The target is an EthD domain-containing protein from Actinomycetes.

Target sequence: MTNAIMVVKTNPVGGREDEFNAWYSGQHVPEILRVPGFVGARRYVALDQPVDDGGDAGFRYVAIYEIEGPVPDALAALGAAGIEPSPAMDERTSVAVYTTFPPKP

Starting nanobody, numbered sequentially along its chain: QVQLVESGGGLVQAGGSLRLSCAASGRTSSIFQMGWFRQAPGKERDIVAAISWSSGYTYYADSVKGRFTISRDNAKNTVYLQMNSLKPEDTAVYYCNAVYLSGGRGFFGGSWGQGTQVTVSS

Modelled complex:
């Protein structure tokens, strides 16, 4: 059972959206799913331009990864994996991890 | 890059206490999580405790709950592990870990300290 999710918001570099999406879906998501603790992924695209709320403004794409097991183990493994972004991905990103509500004690 | 320096290890009798410190330097503004892992001889490195950097949410392995406390000082980019009621099975090299966002090098990067020995005599 999933006990956390990692929510990643990104944009393509202007003019490189097709390259970005091919890399993201074809290479990046599978690379993350090989990291211990990451057990599922789904990508979403914005239907409308997001309203600026102090953190999420202007991201067109969201990837949501499901995490099982201790979150610190999964994040430490992700940090060690050496996964690199594509040059087609814009450098501004938003990353957050959420646990179940209510959180486990 | 983030560099980590641990301190505070040593030899202590069972029932005693130690406080470990880990100071982060370098590109510390992107730190997402810090924590402590330990490795006893012949064993894999195991999670001990971790703290989410912005929220302060803590995680503890079952074997240390109630005895160890992780805390942070965001201004100093430092995490502490207060280890009380130490047992011989706590003997290990303790490693500090930081997980951070690497905008030019991937989504997450990670750094490990060189480790500090904790030895608990019976």
């Amino acid at each position: 059972m999933t006990n956390a999710i990692m929510v990643v918001k990104t944009n393509p570099v202007g003019g490189r959206e097709d390259e970005f999406n091919a890399w993201y879906s074809g290479q990046h998501v599978p690379e993350i799913l090989r990291v211990p603790g990451f057990v599922g992924a789904r990508r979403y695209v914005a239907l409308d331009q997001p309203v600026d709320d102090g953190g999420d403004a202007g991201f067109r794409y969201v990837a949501i990864y499901e995490i099982e097991g201790p979150v610190p183990d999964a994040l430490a493994a992700l940090g060690a994996a050496g996964i690199e972004p594509s040059p087609a991905m814009d450098e501004r990103t938003s990353v957050a991890v959420y646990t179940t509500f209510p959180p486990k004690p | 890059q983030v560099q980590l320096v641990e301190s505070g290890g040593g030899l202590v009798q069972a029932g005693g206490s130690l406080r470990l410190s880990c100071a982060a330097s370098g590109r510390t503004s992107s730190i997402f999580q810090m924590g402590w892992f330990r490795q006893a001889p012949g064993k894999e490195r195991d999670i001990v405790a971790a703290i989410s950097w912005s929220s302060g949410y803590t995680y503890y392995a079952d074997s240390v709950k109630g005895r160890f406390t992780i805390s942070r000082d965001n201004a100093k980019n430092t995490v502490y592990l207060q280890m009380n009621s130490l047992k011989p099975e706590d003997t290990a090299v303790y490693y500090c870990n930081a997980v951070y966002l690497s905008g030019g090098r991937g989504f997450f990067g990670g750094s490990w300290g060189q480790g500090t020995q904790v030895t608990v005599s019976s």

Every structure and every effect on binding described here is computed, with nothing measured.

What happens if the binder's CDR3 loop is stiffened with G106P? The design ranks about the same. Gly106 has no lasting contact with the target, whereas proline rests against the target's Gly82. Nearby, the binder's Arg105 reaches target Glu84, and its Phe107 gains a backbone hydrogen bond with target Ile83 and a contact with Thr93. The binder's Phe32, however, lets go of target Val97. The new contacts bring no net benefit, so the starting design remains the reference, the best design so far and the one on which each change is made.

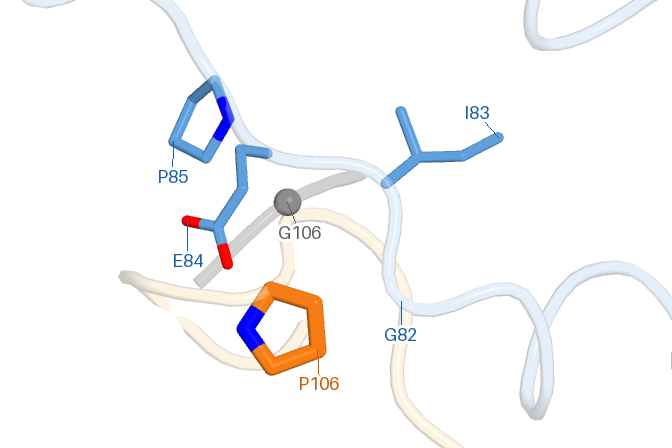
G106P is shown with target Gly82, Ile83, Glu84 and Pro85, with the old side chain in gray, the new one in orange and target residues in blue. Each close-up shows one of several predicted models, with close polar atoms joined by dashes; the text follows the consensus of the predictions, so the two can differ.

How does a positive charge fare in CDR2, with Y59R? It is predicted to impair binding. Tyr59 lies against the target's Pro70 and Pro72, and arginine keeps only Pro72. The binder's Gln33 gains a hydrogen bond to that proline's backbone, but this does not make up the difference. Aromatic rings stack well against prolines, and a flexible, charged chain is probably a poor substitute.

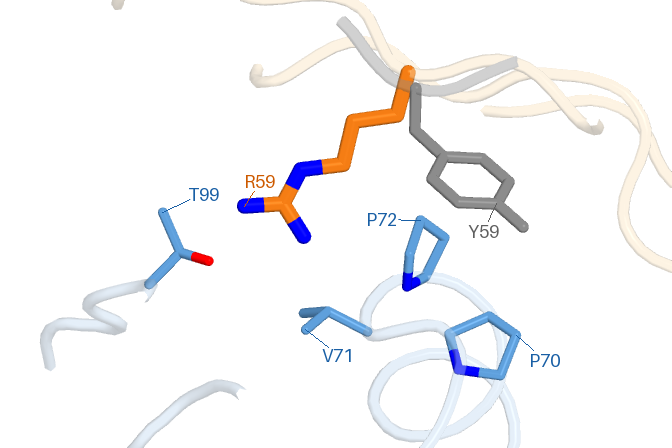
Y59R is shown with target Pro70, Val71, Pro72 and Thr99.

What about an acidic side chain in CDR3, with G110D? The calculation disfavors it. Gly110 forms a backbone-to-backbone hydrogen bond with the target's Gly79, in a helix. Aspartate touches Gly79 and Ala80 but loses that bond. Although the binder's Gln33 again bonds to target Pro72, exchanging a main-chain bond for a charge against the helix seems a poor trade.

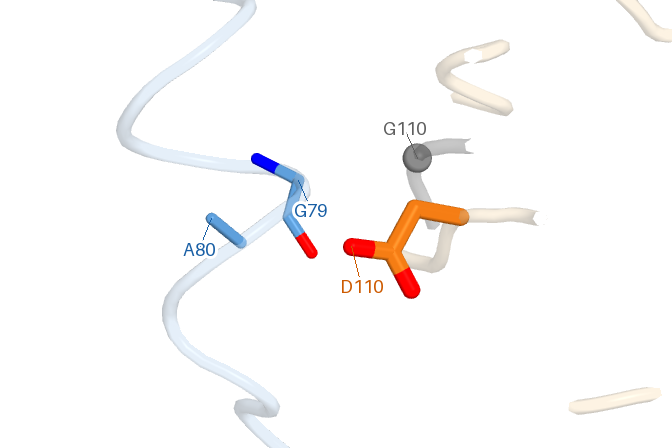
G110D is shown beside target Gly79 and Ala80.

Suppose a small CDR2 residue grows, as in A50L: what follows? The design ranks far lower. Ala50 sits against the target's Pro72, and with leucine there the binder can no longer be placed reliably on the target. That leaves no new contacts to interpret, though a plausible inference is that the space fits a methyl group and little more.

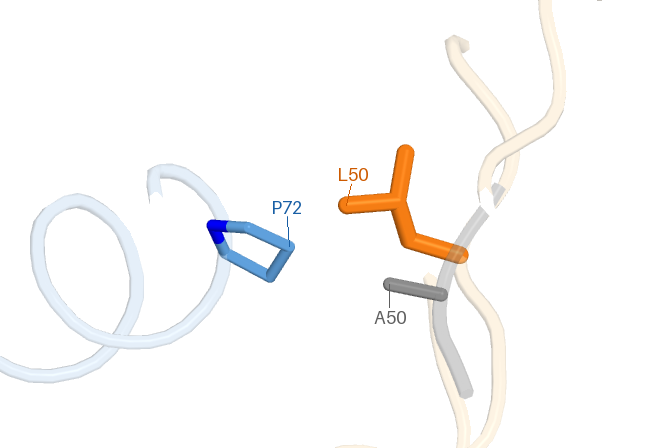
A50L is shown with target Pro72.

What does removing a hydroxyl do, in Y59F? Predicted binding is essentially unchanged, and the reference stays. Phenylalanine covers the target's Pro70 and Pro72 just as tyrosine does, while the binder's Phe107 picks up a backbone bond with target Ile83 and a contact with Thr93. Taken with the arginine trial, this suggests that the ring matters at position 59 and the hydroxyl is dispensable.

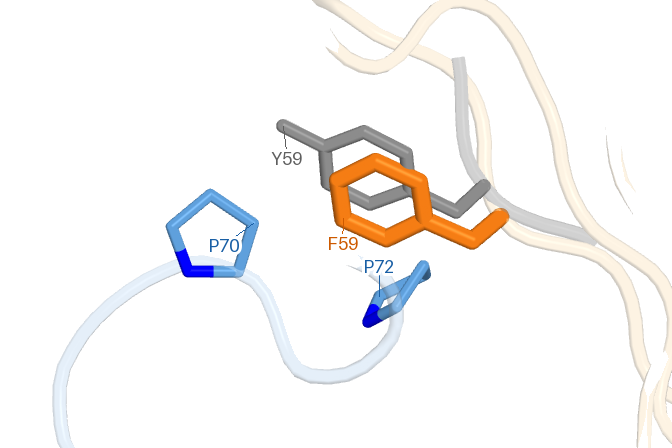
Y59F is shown with target Pro70 and Pro72.

How does CDR3 respond to proline at another glycine, with G109P? The modelled interaction gets much weaker. Gly109 only grazes the target's Gly79, proline finds no steady partner, and the binder's Gln33 loses its contact with target Leu75. These losses seem small for so large an effect. Proline restricts the backbone and removes its amide hydrogen, so the loop may struggle to adopt its bound shape.

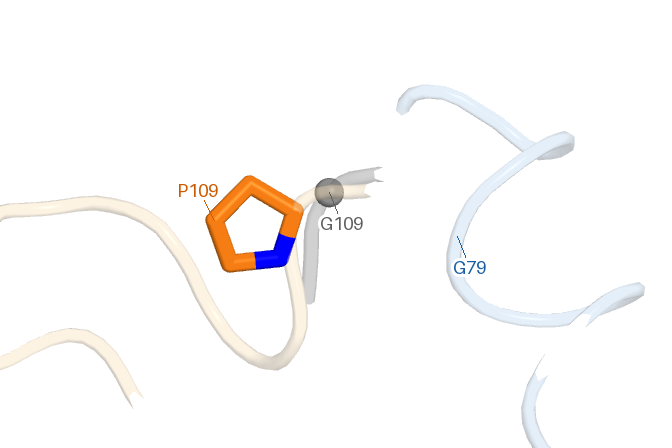
G109P is shown near target Gly79.

And if the same position takes a long, basic side chain, with G109R? This design is predicted to bind better. Where glycine hardly meets the target, arginine donates a hydrogen bond to the backbone of target Ile83 and forms a salt bridge with Glu84. Its reach and charge appear well suited to this loop. Elsewhere, the binder's Gln33 bonds to the backbone of target Pro72, and its Arg105 meets target Met89. The G109R design becomes the reference.

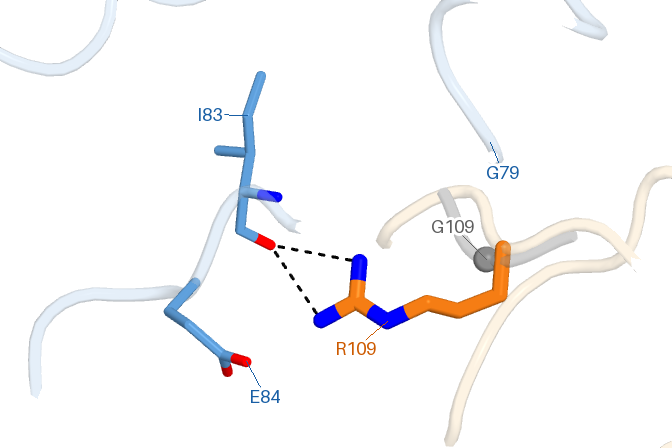
G109R is shown with target Gly79, Ile83 and Glu84.

What comes of exchanging a CDR3 ring for a branched chain, with F107L? The ranking hardly moves. In the reference, Phe107 touches the target's His28, Ile83, Glu84, Pro85 and Met89, while leucine retains only Glu84 and Pro85. The contacts do not explain why the smaller footprint costs so little. The change is not carried forward.

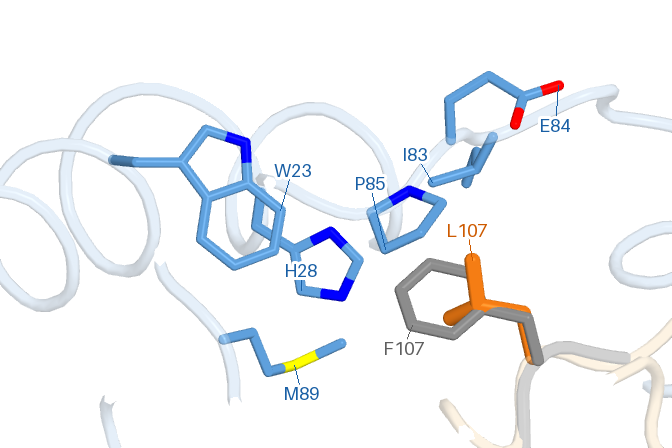
F107L is shown among target Trp23, His28, Ile83, Glu84, Pro85 and Met89.

Does a large side chain earlier in CDR3 make a difference, with G104Y? The calculation has no clear preference. Glycine only brushes the target's Glu91, and tyrosine does no more. The added ring apparently finds no surface to settle against, and the reference keeps Gly104.

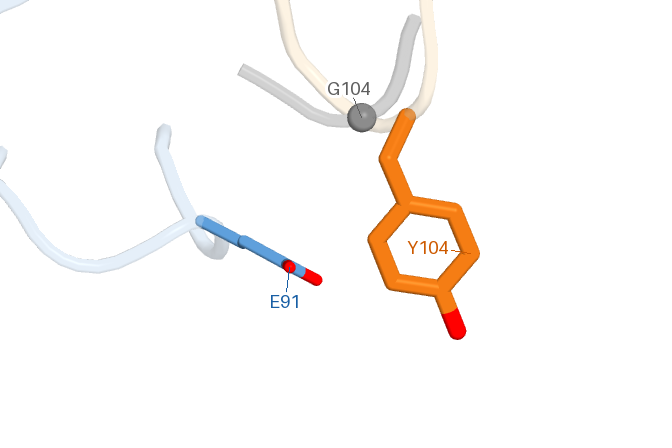
G104Y is shown near target Glu91.

What if its neighbor trades a charge for a ring, in R105F? The change is predicted to improve binding. Arg105 lies along the target's Pro85, Met89 and Glu91, with a hydrogen bond to the backbone of Ser86 and another from its own backbone to Thr93. Phenylalanine gives up the Ser86 bond, keeps the rest, and adds contact with Asp90 and a backbone-to-backbone bond with Glu91. The ring probably suits the nonpolar proline and methionine, seating the binder's main chain where it can pair with the target's. The reference now carries G109R and R105F.

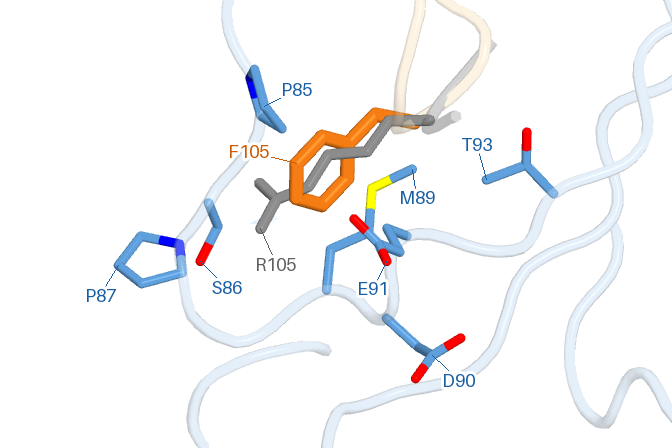
R105F is shown with target Pro85, Ser86, Met89, Asp90, Glu91 and Thr93.

How does leucine do in place of another CDR3 ring, with F108L? The design ranks lower. Phe108 spans a hydrophobic patch made of the target's strand residues Met6 and Val95 and helix residues Leu75 and Leu78. Leucine reaches only Leu78. The binder's Phe32 and Leu101 gain contacts with target Ala96 and Val95, respectively, but its Val99 loses target Ala76 and its Phe105 loses target Met89 and Asp90. Leucine has suitable chemistry, yet seems too small to bridge helix and strands.

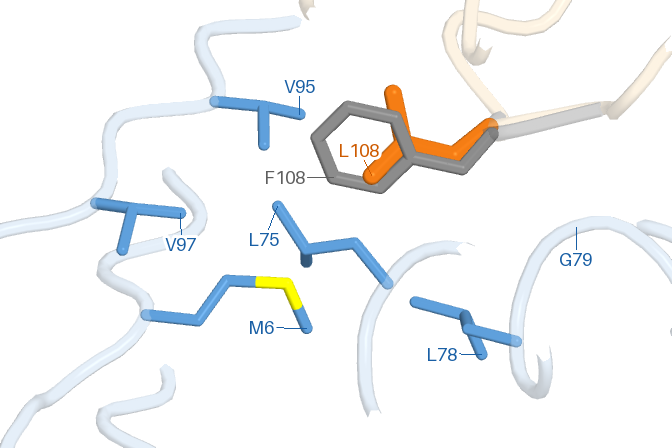
F108L is shown with target Met6, Leu75, Leu78, Val95 and Val97.

What happens when position 109 stays long but turns neutral, with R109M? The modelled interaction gets weaker. Arginine's hydrogen bond to the backbone of target Ile83 disappears, and methionine merely skims Gly79. The binder's Ile47 gains target Pro72 and its Lys65 bonds to the backbone of target Pro105, but its Gln33 and Phe105 both shed contacts. Length without a hydrogen-bond donor appears insufficient here.

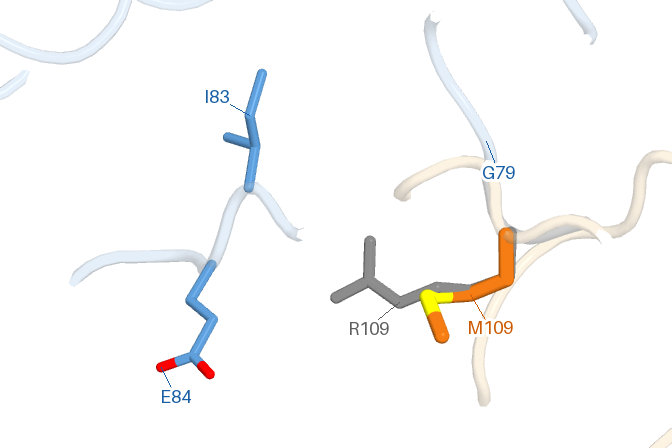
R109M is shown with target Gly79, Ile83 and Glu84.

What about a small, polar residue at position 108, with F108T? It is strongly disfavored by the calculation. Like leucine, threonine keeps target Leu78 and gives up Met6, Leu75 and Val95. The binder's Leu101 picks up Val95, but its Phe32, Val99 and Phe105 lose target Val97, Ala76 and Met89, respectively. The larger penalty plausibly comes from filling even less of the patch while bringing a hydroxyl into nonpolar surroundings.

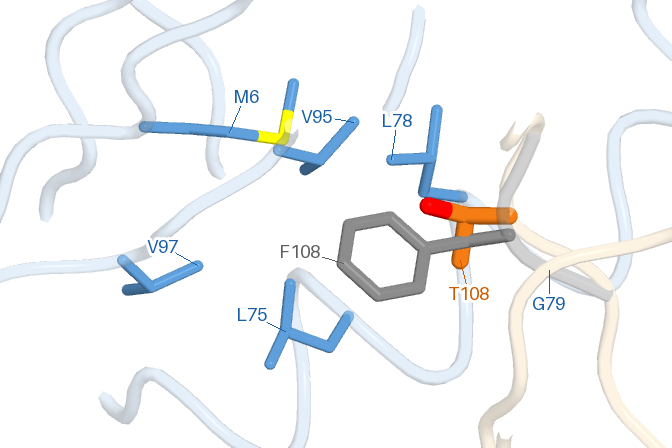
F108T is shown with target Met6, Leu75, Leu78, Val95 and Val97.

What does a hydroxyl do at position 106, with G106S? The design ranks level with the reference and is not kept. Gly106 is at the edge of contact with the target's Thr93 and Val95. Serine forms a hydrogen bond to Thr93, and the binder's Ile47 meets target Pro72. A new hydrogen bond often just replaces one to water, which may be why it adds nothing clear here.

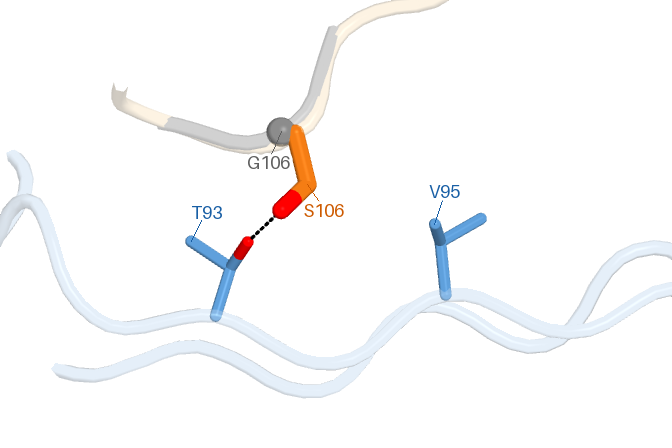
G106S is shown with target Thr93 and Val95.

How does a polar ring compare with arginine, in R109Y? It is predicted to bind worse. Tyrosine makes a hydrogen bond to the target's Glu84 in place of arginine's bond to the Ile83 backbone. The backbone of the binder's Gly106 gains a bond to target Thr93, while its Phe105 loses target Asp90. A neutral hydroxyl probably serves this acidic stretch less well than arginine's charged tip.

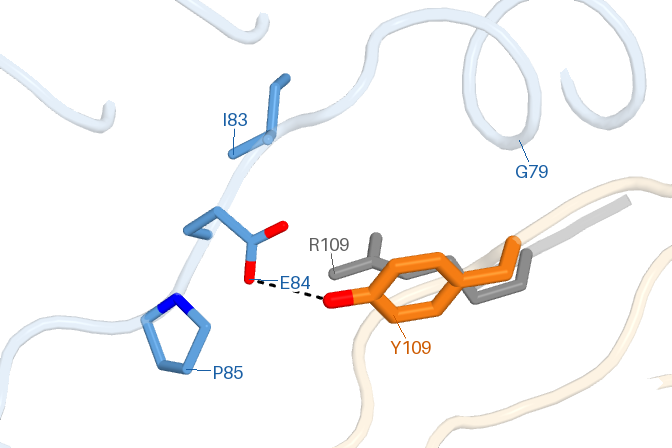
R109Y is shown with target Gly79, Ile83, Glu84 and Pro85.

And a hydroxyl on a short side chain, with R109T? The design ranks far lower. Threonine loses the bond to target Ile83 and makes only glancing contact with Gly79, and the binder's Phe105 loses its backbone bond with target Glu91. Shortness alone may not account for this, since glycine serves here in the starting design. Threonine branches close to the backbone and, like proline, may constrain the loop unfavorably.

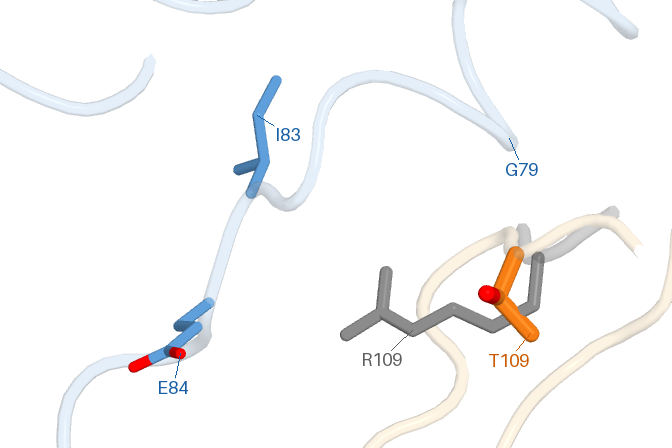
R109T is shown with target Gly79, Ile83 and Glu84.

What follows from adding a hydroxyl to the ring at position 107, with F107Y? The change is predicted to impair binding. Of phenylalanine's target partners, His28, Ile83, Glu84, Pro85 and Met89, tyrosine keeps only Pro85. The binder's Phe32 and Ile47 gain contacts, but its Phe105 loses target Met89, Asp90 and the backbone bond with Glu91. Since the smaller leucine is tolerated in an earlier reference, the extra length or polarity may be unsettling this part of the loop.

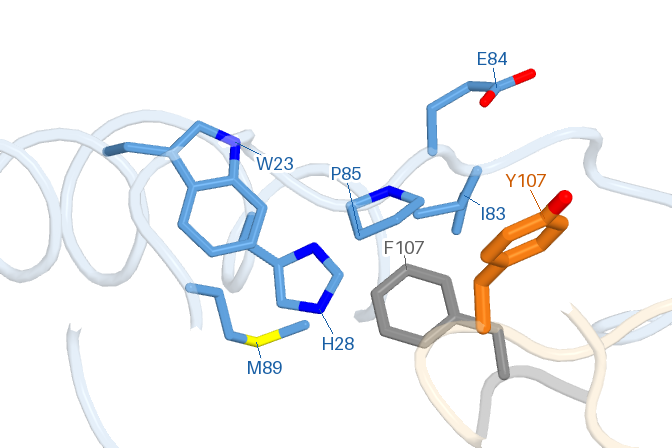
F107Y is shown among target Trp23, His28, Ile83, Glu84, Pro85 and Met89.

How does an aromatic side chain fare beside the target's helix, with G110Y? The modelled interaction gets far weaker. Like aspartate, tyrosine leans on target Gly79 and Ala80 and forfeits glycine's backbone bond with Gly79. The binder's Ile47 gains target Pro72, but its Gln33 loses both the bond to Pro72 and contact with Leu75, and its Phe37 leaves target Ala76. The bulky ring may be levering the binder away from the helix.

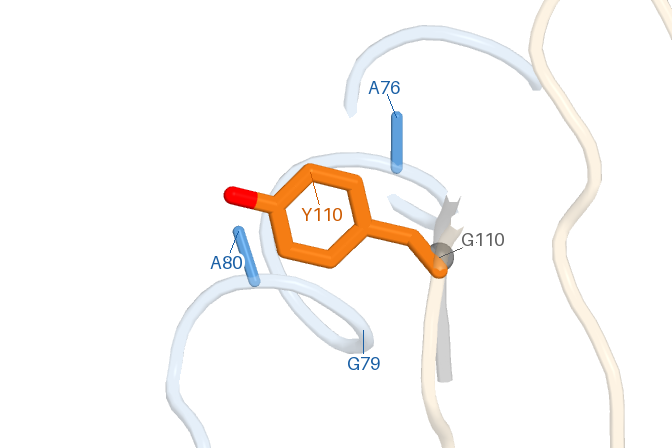
G110Y is shown with target Ala76, Gly79 and Ala80.

And how does serine fare there, with G110S? The calculation favors it. Serine touches the target's Gly79 and Ala80, as aspartate and tyrosine do, but it preserves glycine's backbone bond with Gly79 and adds a hydrogen bond to the backbone of Ala76. The binder's Ile47 also meets target Pro72. Serine seems small enough to leave the main chain in place while its hydroxyl reaches the helix. This design becomes the reference.

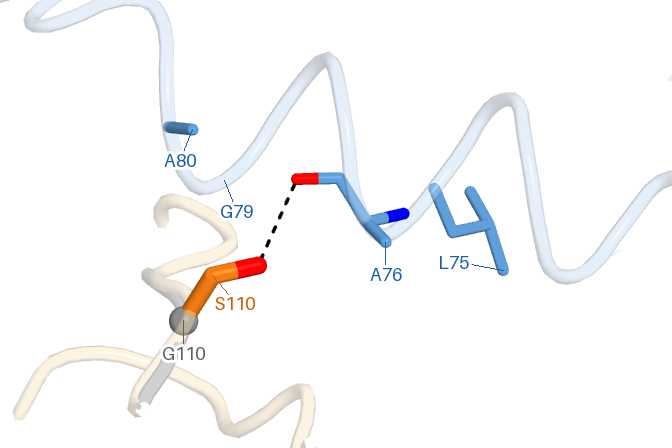
G110S is shown with target Leu75, Ala76, Gly79 and Ala80.

The best design overall combines R105F, G109R and G110S. It is predicted to bind far better than the starting nanobody, and its interface is modelled with confidence.

Final sequence: QVQLVESGGGLVQAGGSLRLSCAASGRTSSIFQMGWFRQAPGKERDIVAAISWSSGYTYYADSVKGRFTISRDNAKNTVYLQMNSLKPEDTAVYYCNAVYLSGGFGFFRSSWGQGTQVTVSS

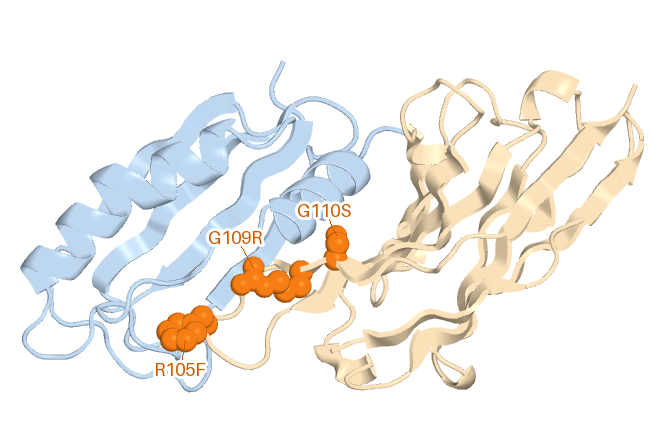
The whole final complex is shown with the target in pale blue, the binder in pale orange and the side chains that differ from the start as orange spheres.

What, then, does this target want from a binder? In CDR3, the predictions favor phenylalanine at 108 to cover the target's hydrophobic Met6, Leu75, Leu78, Val95 and Val97, and another at 105 against target Pro85 and Met89, with backbone bonds to Glu91 and Thr93. They favor arginine at 109, reaching the target's Ile83 backbone and Glu84, and serine at 110, bonding to the target's helix at Ala76 and Gly79. Binder position 107 suits a nonpolar residue, phenylalanine or leucine, while the changes tried at 104 and 106 make little difference. In CDR2, the predictions favor an aromatic ring at 59 and a small residue at 50, which join the binder's Gln33 and Ile47 around target Pro72.

They disfavor added bulk at binder position 50, arginine at 59, tyrosine at 107 and smaller residues at 108. They also count against the neutral replacements tried at 109, especially proline and threonine, and against acidic or bulky side chains at 110 that cost the backbone bond to the target's Gly79.